Minibinder variants against a Coriobacteriia 3-demethylubiquinone-9 3-methyltransferase

The binder covered a mostly helical surface of 3-demethylubiquinone-9 3-methyltransferase from Coriobacteriia, where exposed aliphatic side chains lay between aspartates, with loops bearing serine and arginine to one side. The target sequence used here may represent a single domain of the protein. Every structure and binding outcome described below was predicted by computation, and none was measured.

Target sequence: MRDNEHSQYQTVLPGDTGAPEYGELQHLVDGLFEDDPKRLVSKIDVLVRADIEGICGDLREVVDLLPGGRYTRRRLCDQMNSIITAHGWGYSYGTVY

Starting binder, 63 residues: SMTPRELILQEKRKVLTAIHKAISKIFGELADNADGPGSLEGVEDAKDEVLRAFLKIVRAVLP

Predicted complex (target, then binder):
């Protein structure tokens, strides 16, 4: 983050868990597999769900950067977490499972 | 309490959810009946094309 020097001494403010959008990706993933936990989803399935959930900004970038193909829940979460980690967004937005 | 904009977004989400489920069900049945990997890939590509067109229309109508 831009102000890392101050963040190094206090990475989370009391009562904070990151950005206001923290947890939105987890809600997205939950919605994709709610009706059928074993289904496979394609990138366009994720993009449509992201519009349903109103996913914007940095989290939209995570969805946009997904490689093409079909995903189990586990593979989708692994890929999203890889993108989140590559951008240093784990604290701000969390990871998914 | 919901603002008028929040009510519109709620309806947008209902429409997106319903149509996405219907399209996914139809193409899921087609995929289940596909004859081999080439036909399956064709069904998946057609689904993606339909969903992409649908999403483009919804974004234009309900930005």
């Amino acid at each position: 983050m831009r102000d890392n020097e101050h963040s190094q001494y206090q990475t989370v403010l009391p009562g904070d868990t990151g950005a206001p959008e923290y947890g939105e990706l987890q809600h997205l993933v939950d919605g994709l597999f709610e009706d059928d936990p074993k289904r496979l989803v394609s990138k366009i399935d994720v993009l449509v769900r992201a519009d349903i959930e109103g996913i914007c900004g940095d989290l939209r970038e995570v969805v946009d950067l997904l490689p093409g193909g079909r995903y189990t829940r586990r593979r989708l979460c692994d890929q999203m977490n890889s993108i989140i980690t590559a951008h240093g967004w784990g604290y701000s937005y969390g990871t998914v499972y | 309490s919901m603002t008028p904009r929040e009510l519109i977004l709620q309806e947008k989400r209902k429409v997106l959810t319903a149509i996405h489920k219907a399209i996914s069900k139809i193409f899921g049945e087609l995929a289940d009946n596909a004859d081999g990997p080439g036909s399956l890939e064709g069904v998946e590509d057609a689904k993606d094309e339909v969903l992409r067109a649908f999403l483009k229309i919804v974004r234009a109508v309900l930005p």

Two binder helices faced the target. From helix 1, R13 hydrogen-bonded to the backbone of target I52, L16 lay against target D51 and I52, and H20 hydrogen-bonded to target D45 while touching target V48. From helix 2, D48, L51 and R52 gathered around target I44, and L55 covered target L47, V48 and D51. Binder E44, K47 and R59 formed salt bridges with target R70, D45 and D51, respectively. Each trial made substitutions in the best binder so far, called the template, and was compared with it.

1. L16->I/T17->W, in helix 1, was disfavored by the calculation. Isoleucine kept the contact with target I52 but lost target D51, while tryptophan lay against target R49 and I52, where threonine had only grazed the latter. Binder F54 gained contact with target V48, but binder R13 and L55 stopped packing against target I52 and D51, respectively. A β-branched residue beside a bulky ring may have disturbed the fit, although neither substitution was tested alone. Both were dropped.

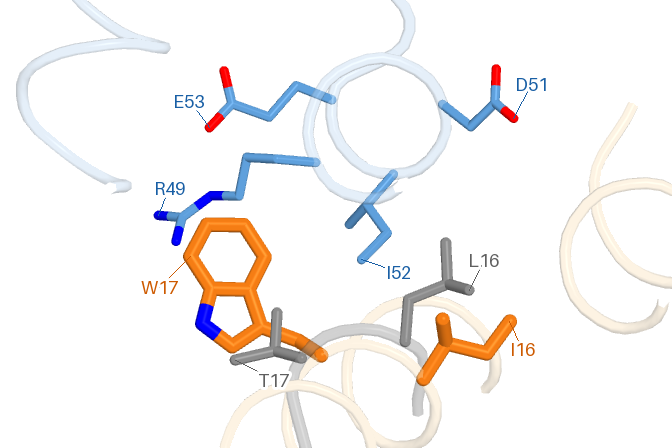
L16->I/T17->W beside target R49, D51, I52 and E53, with old side chains in gray, new ones in orange and target residues in blue. Here and below, any dashes link polar atoms that lie close in one sampled model; the description keeps to bonds found in a majority of the models.

2. K47->I made the binder far less likely to bind, by the model, and was not kept. This helix 2 lysine had formed a salt bridge with target D45, despite lying near the like charge of target R39. With isoleucine, the binder could not be placed reliably on the target. A hydrocarbon side chain cannot pair with a carboxylate, so the lost bridge was a plausible cause.

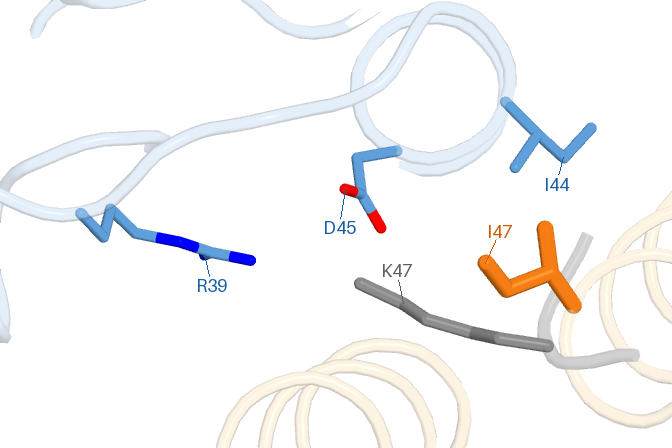
K47->I laid onto the template's pose, with target R39, I44 and D45.

3. R52->F left predicted affinity about the same. Both side chains rested against target I44 from helix 2, and binder K12 picked up a contact with target D51. The ring presumably supplied much the same nonpolar surface as the arginine's aliphatic stem. The template retained arginine.

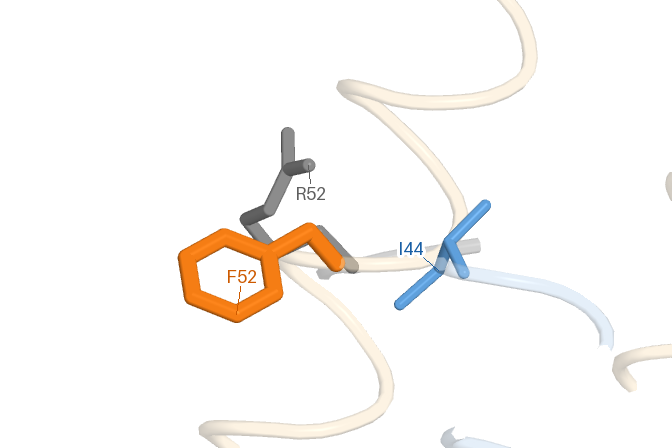
R52->F next to target I44.

4. With D48->Y/R59->L, predicted affinity decreased sharply. In helix 2 of the template, D48 had hydrogen-bonded to target S42 and touched target I44, and R59 had paired with target D51 while sitting near target R60. The variant had no dependable binding arrangement. Losing either polar interaction, or accommodating the large tyrosine, could have been responsible, and the pair was discarded without separating these effects.

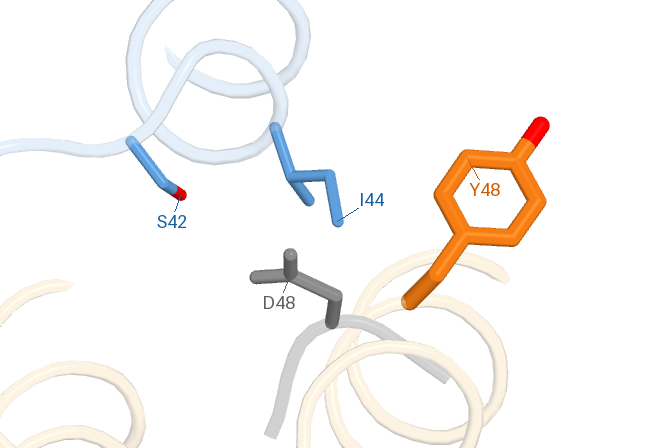
D48->Y with target S42 and I44.

5. The calculation disfavored E44->P, so the template stood. The helix 2 glutamate had formed a salt bridge with target R70. Proline still touched that arginine and made a backbone hydrogen bond to it, and binder K12 gained contact with target D51. The charge pair was gone, but the cost may instead have come from proline's rigid ring and missing amide hydrogen, which suit most helical positions poorly.

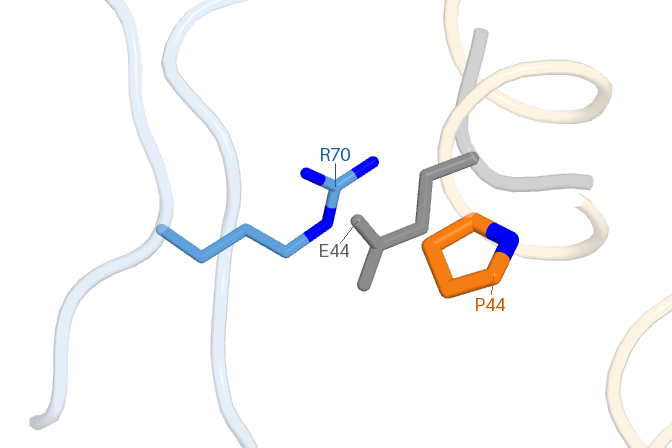
E44->P beside target R70.

6. E11->I increased predicted affinity and entered the template. Neither side chain at this helix 1 position made a persistent contact with the target, so the contacts did not explain the gain. An effect on the binder's own helix or overall charge was possible.

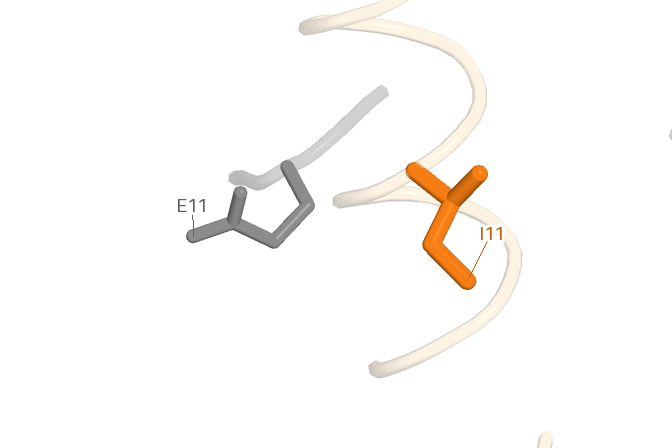
E11->I, with no target residue near enough to be drawn.

7. After R52->E, the binder was about as likely to bind as before, by the model, and the template was unchanged. Glutamate lay against target I44 just as arginine had. Since positive, negative and aromatic side chains all fared alike, this position appeared to offer a general contact with little chemical preference.

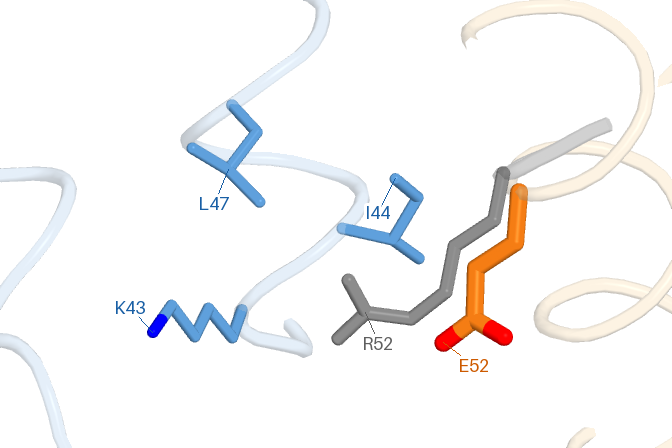
R52->E near target K43, I44 and L47.

8. E44->D was neither favored nor disfavored by the calculation and was not adopted. In the current template, glutamate met target R70 through packing, a salt bridge and a backbone hydrogen bond. The shorter aspartate kept only the hydrogen bond. This suggested that the salt bridge was dispensable, and that proline's earlier penalty had more to do with its backbone.

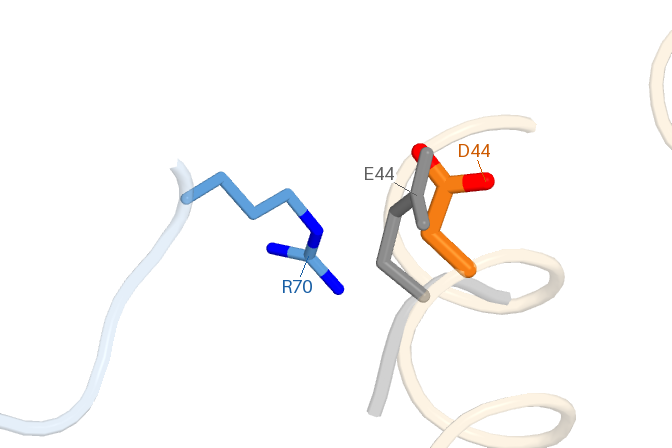
E44->D beside target R70.

9. L51->K caused a large decrease in predicted affinity and was rejected. Leucine had packed against target I44 from the middle of helix 2, whereas lysine formed a salt bridge with target D45. Binder H20 lost both its hydrogen bond and its packing with that aspartate, and binder K47 was no longer close to target R39. The new charge pair apparently could not make up for the lost hydrophobic contact and the disrupted histidine interaction.

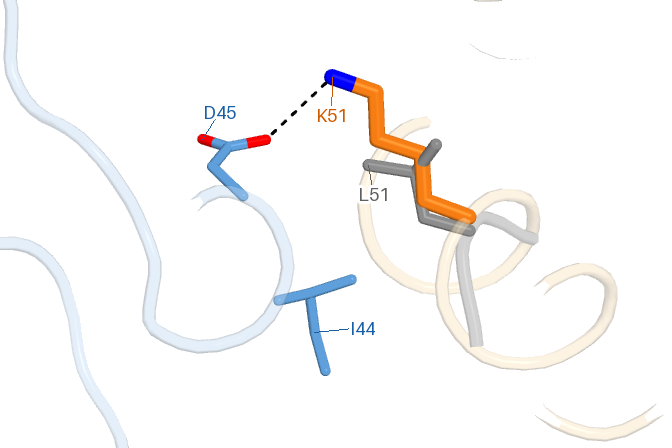
L51->K with target I44 and D45.

10. By the model, D48->Q made binding less likely, and aspartate stayed. In this template the aspartate hydrogen-bonded to target S42, touched target I44 and formed a salt bridge with target R70. Glutamine touched the serine and isoleucine but made neither polar interaction, and binder E44 lost its backbone hydrogen bond to target R70. A short, charged side chain seemed better matched to these loop residues than a longer, neutral amide.

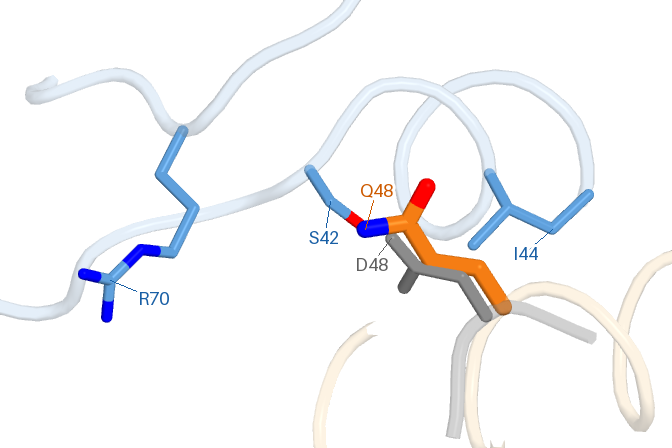
D48->Q among target S42, I44 and R70.

11. L16->N was strongly disfavored by the calculation and was set aside. Leucine had covered target D51 and I52, and with asparagine the model found no trustworthy placement for the binder. A smaller, polar side chain with a weaker preference for helices probably could not sustain the nonpolar contact at this end of the site.

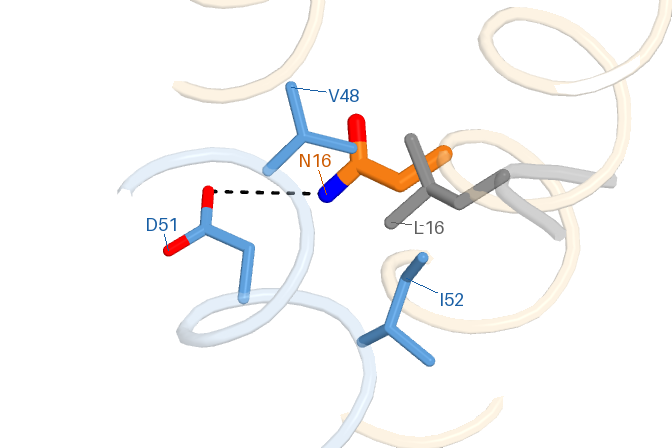
L16->N with target V48, D51 and I52.

12. T17->M made no appreciable difference to predicted affinity. Methionine settled against target I52, which threonine had hardly reached, and binder L55 gained contact with target I44. However, binder D48 came near the like charge of target D45, and binder H20 stopped packing against that same residue. The gains and losses may have canceled, and threonine remained.

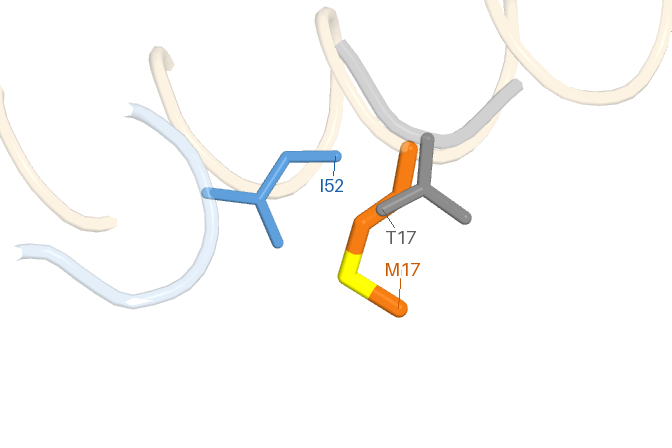
T17->M next to target I52.

13. K25->R/K47->S left the binder much less likely to bind, by the model, and neither substitution was kept. Binder K25, in helix 1, had no lasting target contact, while binder K47 had paired with target D45. The variant's position on the target was uncertain. Removal of that salt bridge was the likelier cause, given the similar result in trial 2, although a contribution from the new arginine could not be excluded.

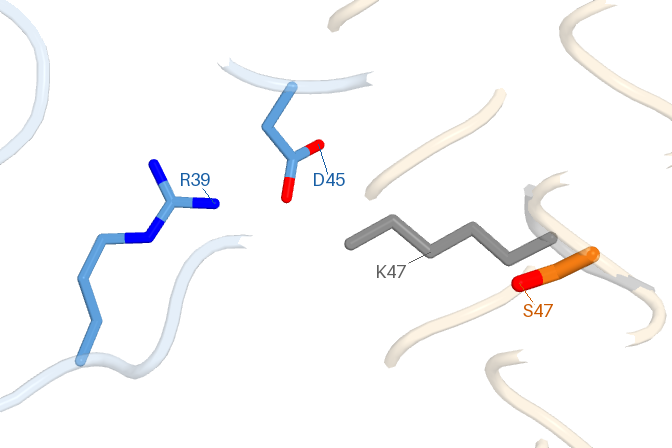
K47->S laid onto the template's pose, with target R39 and D45.

14. The calculation favored L7->K/A22->E, and both substitutions were carried forward. Neither helix 1 position engaged the target steadily before or after, so direct contacts offered no explanation. Charged residues may have suited the binder's surface better, but the share of each substitution was unknown.

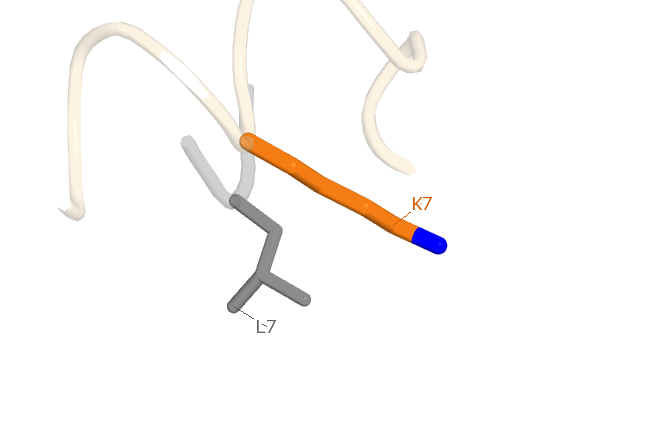
L7->K, with no target residue close enough to be shown.

15. Predicted affinity increased with E44->Y, which joined the template. Tyrosine gave up the glutamate's salt bridge and backbone hydrogen bond to target R70, but still lay against that residue and also reached target L40. Binder E41 meanwhile formed its own salt bridge with target R70. The ring probably helped by covering more of the loop surface while a neighbor supplied the charge pairing.

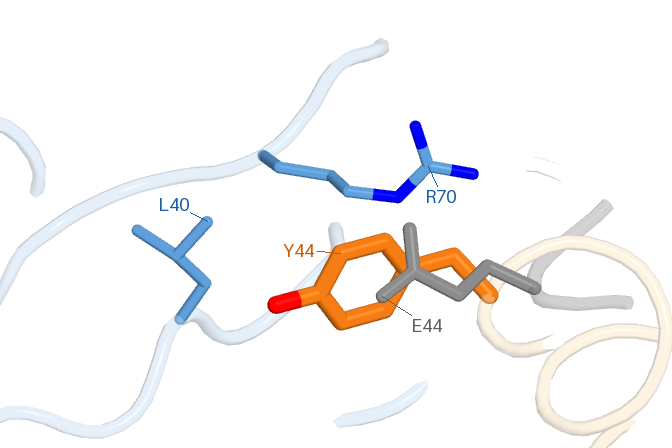
E44->Y with target L40 and R70.

16. L51->I greatly decreased predicted affinity, and leucine was retained. Leucine in this template touched target I44 and D45, whereas isoleucine reached only the former. Binder K47 also lost its salt bridge with target D45, and binder Y44 lost contact with target L40. Moving the side chain's branch nearer the backbone may have shifted how helix 2 sat. Together with trial 9, this suggested that the position depended on shape as well as hydrophobicity.

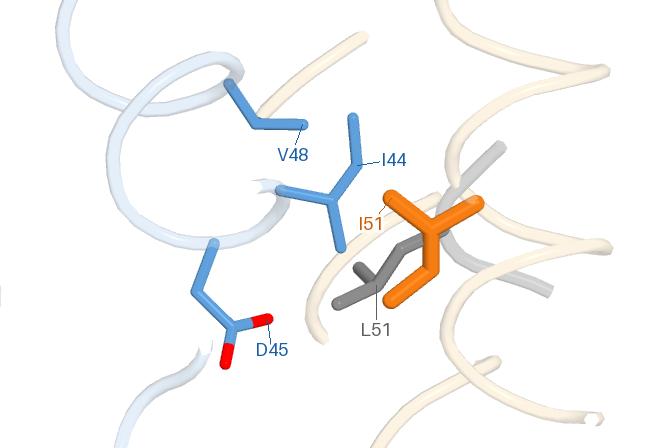
L51->I with target I44, D45 and V48.

The best design overall came from trial 15 and carried L7->K/E11->I/A22->E/E44->Y. By the model, it was far more likely to bind than the starting design, and its interface was predicted with confidence.

Final binder: SMTPREKILQIKRKVLTAIHKEISKIFGELADNADGPGSLEGVYDAKDEVLRAFLKIVRAVLP

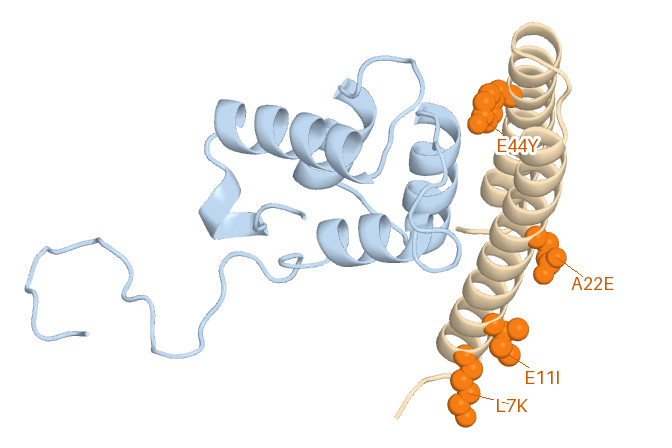
The whole final complex, with the target in pale blue, the binder in pale orange and the side chains that differ from the start as orange spheres.

On this target, the predictions favored a well-fitted nonpolar cover over target I44, V48 and I52. Leucine was preferred to the alternatives tried at binder positions 16 and 51, and binder F54, L55, V58 and L62 completed the cover in the final model, though they were never varied. Around it, the predictions favored lysine at binder position 47 to pair with target D45, aspartate at 48 to meet target S42 and R70, and tyrosine at 44 to lie against target L40 and R70. Binder R13 and H20 added hydrogen bonds, and salt bridges joined binder K21 to target E34, binder E41 and D45 to target R70, and binder R59 to target D51, but none of these was tested alone.

Binder position 52 tolerated varied chemistry, and some predicted gains came from helix 1 positions outside the interface. The changes to avoid, by the calculation, were removing the charge at binder position 47 or 48, placing a small polar residue at 16, putting a charged or β-branched residue at 51, and introducing proline at 44.